The target is a MurR/RpiR family transcriptional regulator from Streptococcus uberis, possibly just one domain of it, and the binder is a nanobody. The site is mostly helical, with some loop residues, and mixes charged side chains with hydrophobic ones.

Target sequence: MLIKEELETYPFSPAEAVTVAFILREVEVLENLSIQAIAKKTYTQPSTLVRIAKKLGFKGWVDFKKAYLAEHDYLTRSFTKVDSNIPFSALDNPMSIAKKNWYFRKGYNR

Starting nanobody: DVQLQASGGGSVQAGGSLRLSCVASQNISSHSLLGWYRQVPGSQRERVALIDEDITIYAGSVEGRFTISRDNAKNSIYLQMNNLKPEDSAVYYCRASGRREYWGQGTQVTVSS

Predicted complex (target, then binder):
Amino acid sequence: MLIKEELETYPFSPAEAVTVAFILREVEVLENLSIQAIAKKTYTQPSTLVRIAKKLGFKGWVDFKKAYLAEHDYLTRSFTKVDSNIPFSALDNPMSIAKKNWYFRKGYNR
Amino acid sequence: DVQLQASGGGSVQAGGSLRLSCVASQNISSHSLLGWYRQVPGSQRERVALIDEDITIYAGSVEGRFTISRDNAKNSIYLQMNNLKPEDSAVYYCRASGRREYWGQGTQVTVSS
């Protein structure tokens, strides 16, 4: 399951849901936002973002952010890049992309 | 409830400059991610520039030509657009994003070759 889909389907508390909605809406700029900035914009605390990350099975916010951004970047690159030199089926397999993002999620400890 | 009013659009020749302004009806606090978006008819809105405190983010197509800035005392953000190109022609919208998302009505920018 994609991290985006987990964010959309997990039964977060009402307070967490506001922050999750921001995270989903602003994925393309999250790289540039600190945990403190996100908390401030959603009228919550950094501990709420850590809790969201842990509920999804990550060690903390840094691990979640890395995996989530990597998933978004990979999906965007994979679905918008069709090179005449690259076989169409290898790049356009959504299941292969989702499995690869699951692997990245498991590996993001740094 | 926040209302955003964008202004400063107009017609210019390629290579020209324009400065867009967006005024909020209430205090634009550090609790909002502020920015400019643009839309050509028939296309989706695209991000142009964002500002959050001391961090600025630009679309690659406008980096080096456009500058976003903020004046908290005037509840305003600005977009300085230099070296304008015909592909910059669009309706420009300001946006505030945080707990909720607010959009301005937009201002037309037209760049002729």

Residues are numbered sequentially along each chain, not by an antibody scheme. All structures and outcomes here are computed predictions, plausible but untested by experiment. Each trial mutates the reference, meaning the best design so far, and is compared with it.

What happens when the starting design receives S32Y in CDR1 and G98A in CDR3? The pair is predicted to diminish binding. Binder residue 32 still only grazes target Lys41, and Ala98 keeps the backbone hydrogen bond to target Arg25. However, binder Arg99 loses its backbone hydrogen bond to target Lys41, and binder Ile57 leaves target Val29. Either mutation could be responsible.

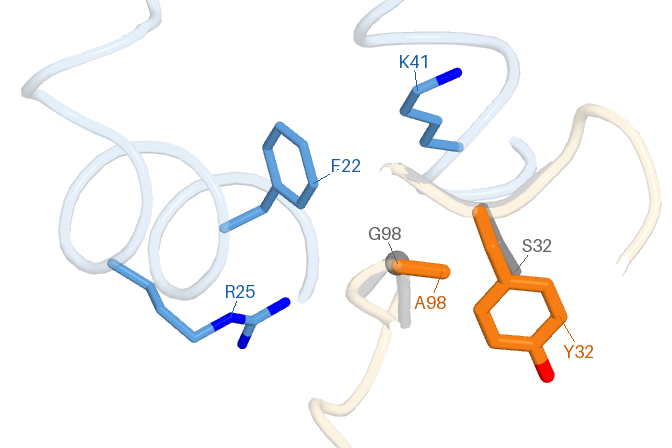
G98A and S32Y near target Phe22, Arg25 and Lys41, with old side chains in gray, new ones in orange and target residues in blue. These views use one predicted model apiece and draw its polar contacts as dashes; the text goes by what most predictions agree on, which may be fewer bonds.

How does L33V, in CDR1, affect the interaction? The variant scores far below the reference, and the model cannot place it reliably. The binder's Leu33 rests against target Glu26 and Lys41. Valine is shorter and branches closer to the backbone, so it probably cannot fill the same space.

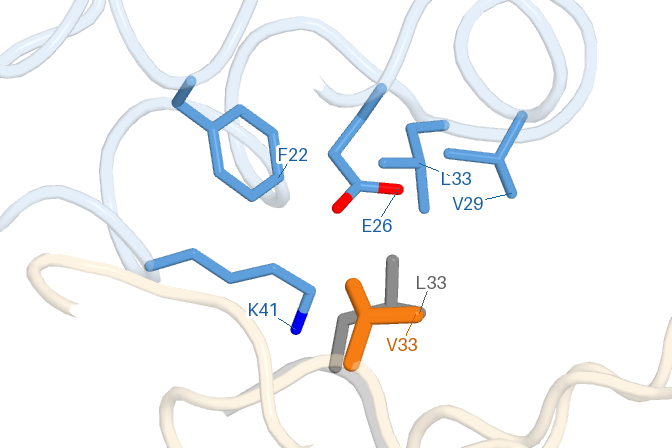
L33V with target Phe22, Glu26, Val29, Leu33 and Lys41.

What does I57L do in CDR2? It is predicted to boost binding, and this variant becomes the reference. Binder Ile57 touches target Val29 and Asn32, whereas leucine touches only Asn32. The nanobody shifts: its His31 gains packing and a hydrogen bond with target Lys41 while leaving Tyr43, and its Glu53 switches salt bridges from target Lys40 to Lys41. The benefit may lie in this overall adjustment.

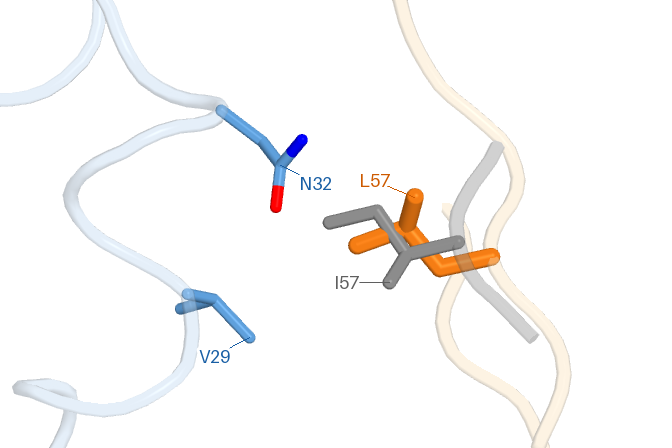
I57L with target Val29 and Asn32.

What follows from E53R, also in CDR2? The modelled interaction gets much weaker, with no dependable binding arrangement. Binder Glu53 forms a salt bridge with target Lys41. Arginine removes that attraction and brings a positive charge toward both Lys40 and Lys41, a likely source of repulsion.

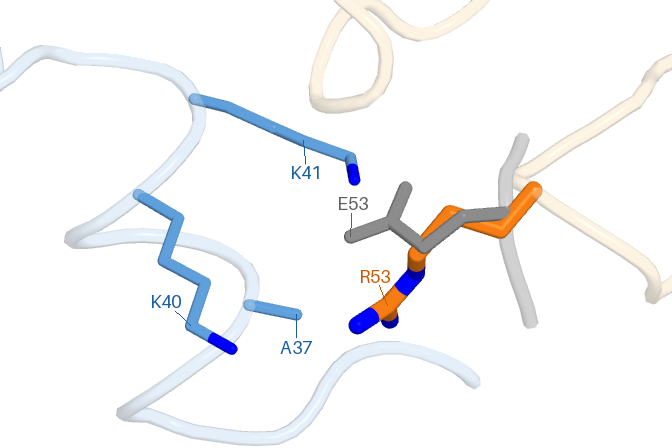
E53R, overlaid on the earlier design's pose, with target Ala37, Lys40 and Lys41.

How do S29Y in CDR1 and R99W in CDR3 fare together? They are predicted to be harmless but no improvement, so the reference stays. Binder Ser29 skims target Tyr43, while the new tyrosine makes no lasting contact. Trp99 keeps the arginine's contacts with target Val18 and Tyr43 and its backbone hydrogen bond to Lys41, but loses Thr42. The pose shifts, returning binder His31 to target Tyr43 and Glu53 to Lys40. Position 99 appears not to need a positive charge.

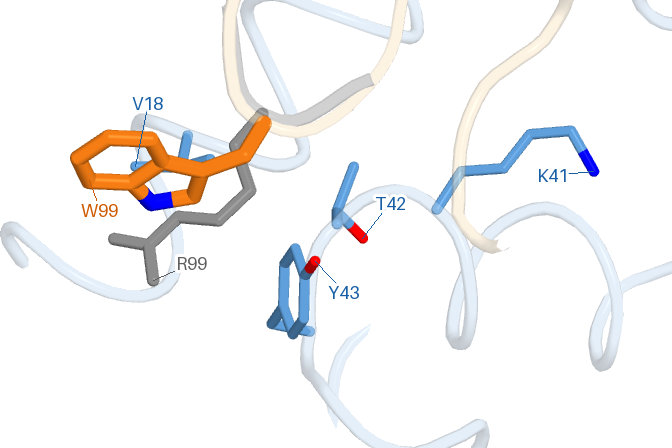
R99W with target Val18, Lys41, Thr42 and Tyr43.

What is the effect of R95M in CDR3? It is predicted to be very harmful, leaving the nanobody's position uncertain. Binder Arg95 forms a salt bridge with target Glu26, although it also lies near the positive Arg25. Methionine removes both charge interactions, and the result suggests that the attraction matters more than the repulsion.

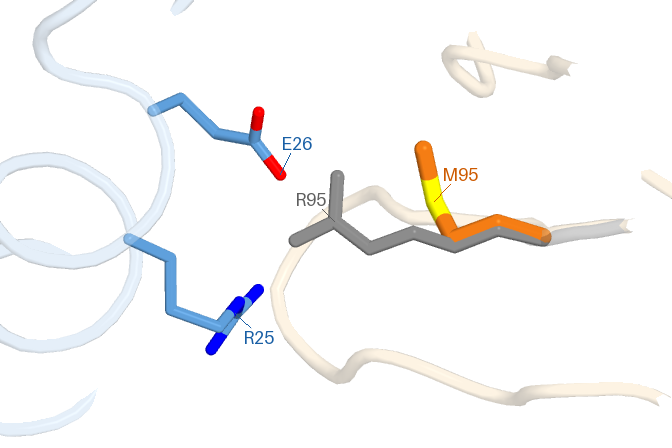
R95M, overlaid on the earlier design's pose, with target Arg25 and Glu26.

What comes of combining D52A in CDR2 with R99E in CDR3? This variant is predicted to bind far more weakly, and no reliable complex emerges. Alanine cannot make binder Asp52's salt bridge with target Lys41. Glutamate at 99 puts a negative charge where the arginine lies against target Val18, Thr42 and Tyr43. Either change could be costly, and the trial does not separate them.

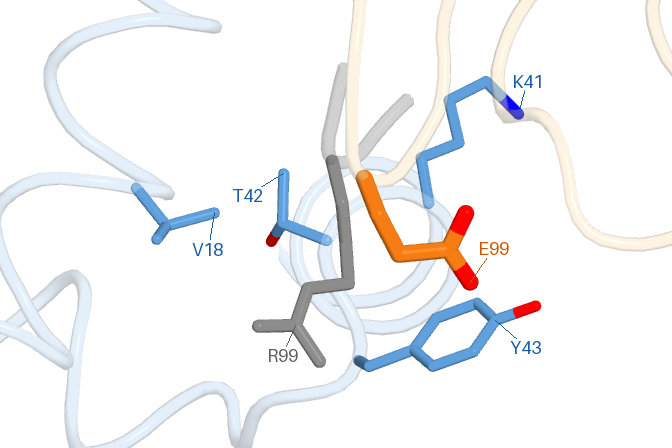
R99E, overlaid on the earlier design's pose, with target Val18, Lys41, Thr42 and Tyr43.

Where do L57W in CDR2 and S97D in CDR3 leave the design? It scores far below the reference, without a trustworthy pose. Tryptophan adds bulk where binder Leu57 meets target Asn32. Binder Ser97 hydrogen-bonds to target Arg25 and Glu26, and although aspartate might suit the arginine, it could repel the glutamate. Neither mutation can be singled out.

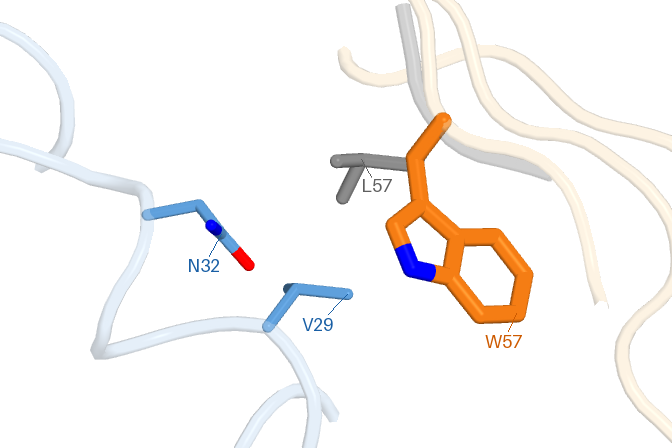
L57W, overlaid on the earlier design's pose, with target Val29 and Asn32.

And S97Q on its own? It is predicted to diminish binding sharply, and the model finds no convincing placement. Glutamine can form hydrogen bonds, but it is much longer than serine. The bonds to target Arg25 and Glu26 probably require a small side chain that holds its polar group close to the backbone.

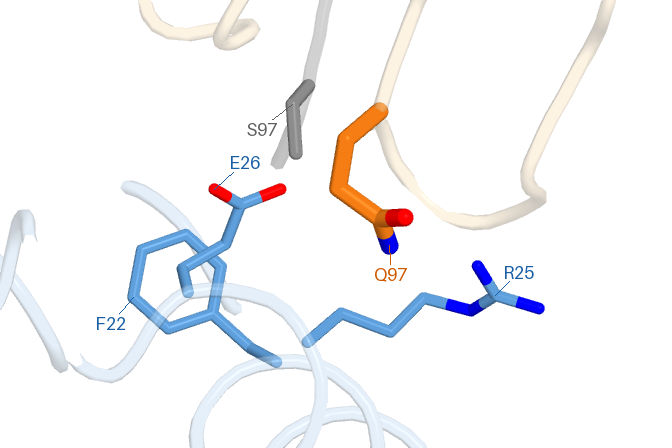
S97Q with target Phe22, Arg25 and Glu26.

What does I55V change in CDR2? The modelled interaction gets weaker. Binder Ile55 lightly brushes target Asn32 and Leu33, while the smaller valine contacts target Phe104 instead. Binder Leu57 picks up target Val29, but Glu53 loses its salt bridge to target Lys41. Valine may be too short to cover the patch around Asn32.

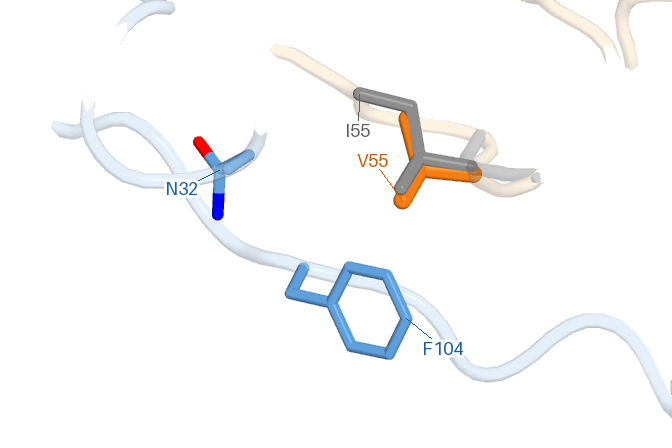
I55V, with the old binder overlaid on the new pose, beside target Asn32 and Phe104.

How does the design respond to S29V in CDR1? It is predicted to bind more tightly, so the mutation joins I57L in the reference. The serine's faint contact with target Tyr43 disappears, and the valine has no consistent partner. As the pose shifts, binder His31 moves from target Lys41 to Tyr43, and Glu53 gains a salt bridge to target Lys40. Similar changes accompany S29Y with R99W without any gain, so the contacts do not fully explain this one.

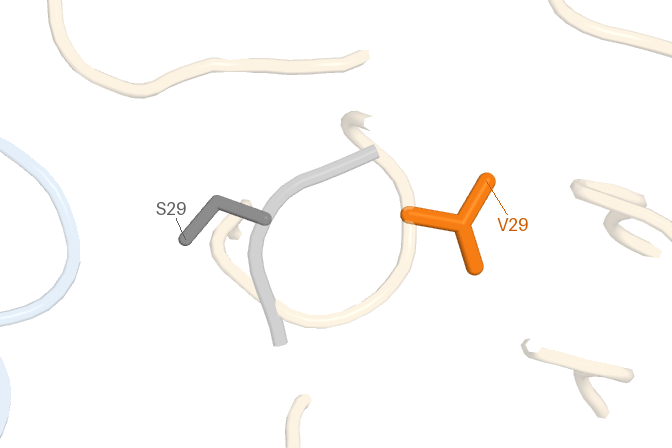
S29V, with the old binder overlaid on the new pose and no target residue near enough to draw.

What about S32F in CDR1? It scores level with the reference and is not kept. Phenylalanine, like serine, hardly reaches target Lys41. In the shifted pose, binder His31 gains a hydrogen bond to the target Lys40 backbone and framework Arg47 meets target Val29, while binder Glu53 loses its bridge to Lys41. Position 32 seems to have room for a ring but little use for one.

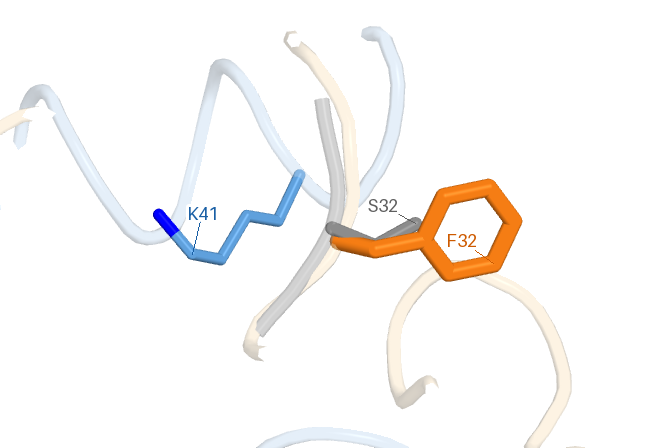
S32F with target Lys41.

What does L50Q do in CDR2? The modelled interaction gets much weaker. Glutamine still touches target Val29, but replaces leucine's hydrophobic contact with a polar group, probably a poor match. The pose also shifts: binder Asp52 meets target Leu33, Glu53 loses target Lys41, and binder Glu101 approaches the similarly charged target Glu26.

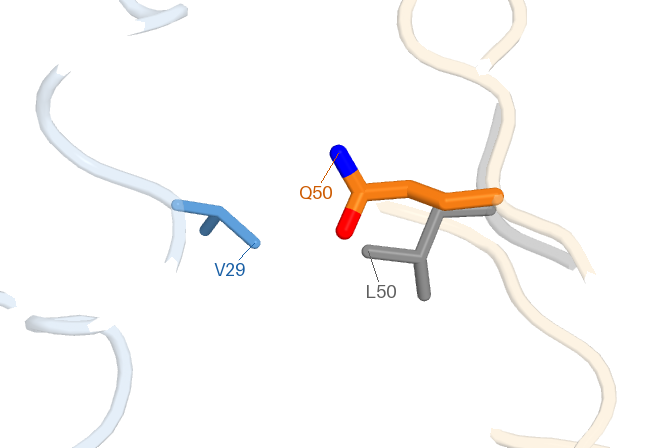
L50Q with target Val29.

How does L50G compare at the same position? It too is predicted to be very harmful. With no side chain, binder residue 50 loses target Val29 and only grazes target Trp102 in a shifted pose, and Glu53 again loses its bridge to target Lys41. Both replacements suggest that Val29 needs a hydrophobic partner of some size.

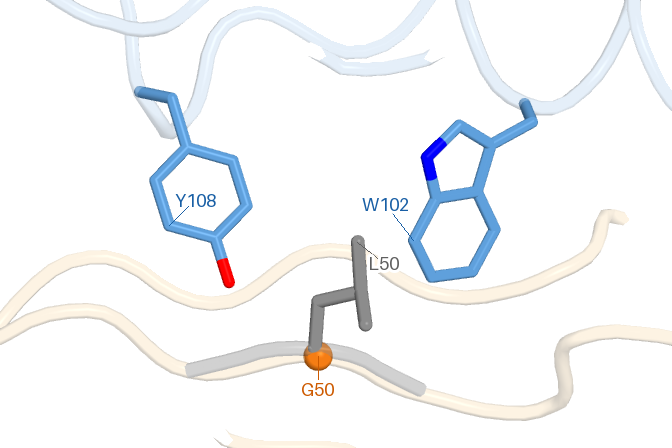
L50G, with the old binder overlaid on the new pose, beside target Trp102 and Tyr108.

What is the result of R100S in CDR3? Predicted binding is essentially unchanged, and the reference stays. Both side chains make only glancing contact with target Arg25, consistent with a peripheral role. The pose shifts, and binder Glu53 settles against target Lys40 while giving up its bridge to Lys41, at no apparent net cost.

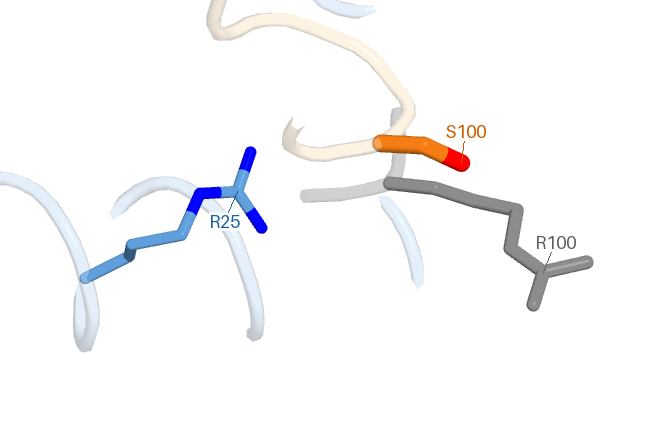
R100S with target Arg25.

What happens with I55F in CDR2 and R99A in CDR3? The pair is predicted to be helpful, and both mutations enter the reference. Binder Ile55 by now lies against target Asn32, and phenylalanine extends that contact to target Leu33. Ala99 gives up target Val18 and Thr42 but keeps Tyr43 and the backbone hydrogen bond to Lys41. Binder Asp52 loses its packing against Lys41, and Glu53 its bridge to it. Wider hydrophobic contact at 55 is a plausible benefit, but neither mutation is tested alone.

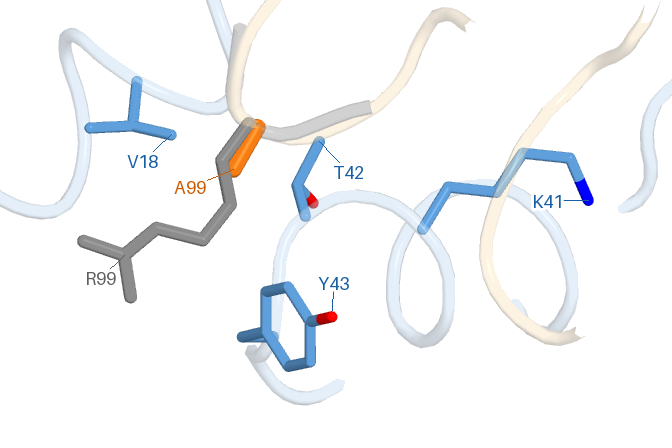
R99A with target Val18, Lys41, Thr42 and Tyr43.

How does G98P affect CDR3? The variant is predicted to bind much more weakly. The backbone hydrogen bond to target Arg25 survives, and binder His31 gains one to target Tyr43, so the contacts do not explain the drop. The loop may need a backbone shape that glycine adopts easily, which would also fit the earlier pair containing G98A.

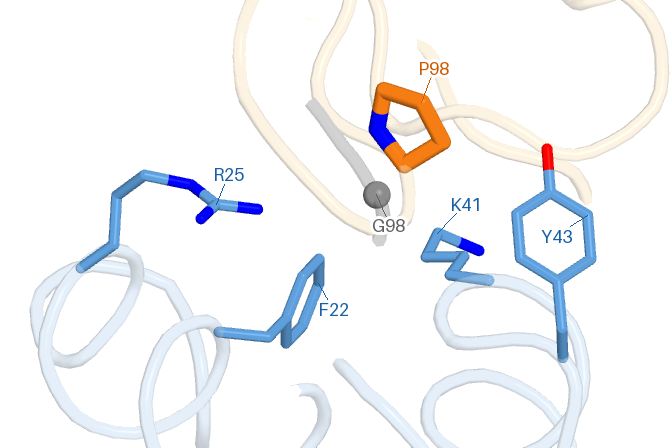
G98P with target Phe22, Arg25, Lys41 and Tyr43.

The best design carries S29V, I55F, I57L and R99A. It scores far above the starting nanobody, and its interface is modelled with confidence.

Final sequence: DVQLQASGGGSVQAGGSLRLSCVASQNIVSHSLLGWYRQVPGSQRERVALIDEDFTLYAGSVEGRFTISRDNAKNSIYLQMNNLKPEDSAVYYCRASGAREYWGQGTQVTVSS

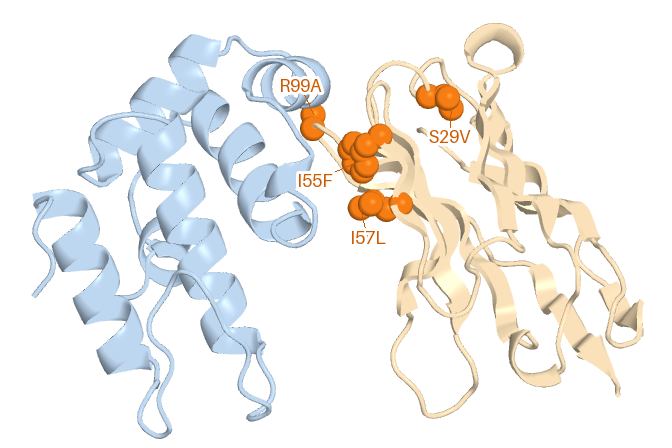
The final complex, with the target in pale blue, the binder in pale orange and the side chains that differ from the start as orange spheres.

For this target, the predictions favor matching charges: binder Arg95 opposite target Glu26, and acidic residues at binder positions 52 and 53 opposite Lys41 and Lys40. In the final model, framework Arg47 also pairs with target Glu28. Around target Arg25, they favor a small polar Ser97 and a flexible Gly98. Binder position 99 bonds to target Lys41 through its backbone and appears not to need a long side chain.

The favored hydrophobic contacts are binder Leu33 against target Glu26 and Lys41, Leu50 against target Val29, and probably a large side chain at 55 over target Asn32 and Leu33. Binder Leu57 and Val29 seem to help indirectly, while positions 32 and 100 look tolerant. The predictions argue against shrinking binder residues 33, 50 or 55, making 50 polar, putting a positive charge at 53, removing the one at 95, lengthening 97 or placing proline at 98.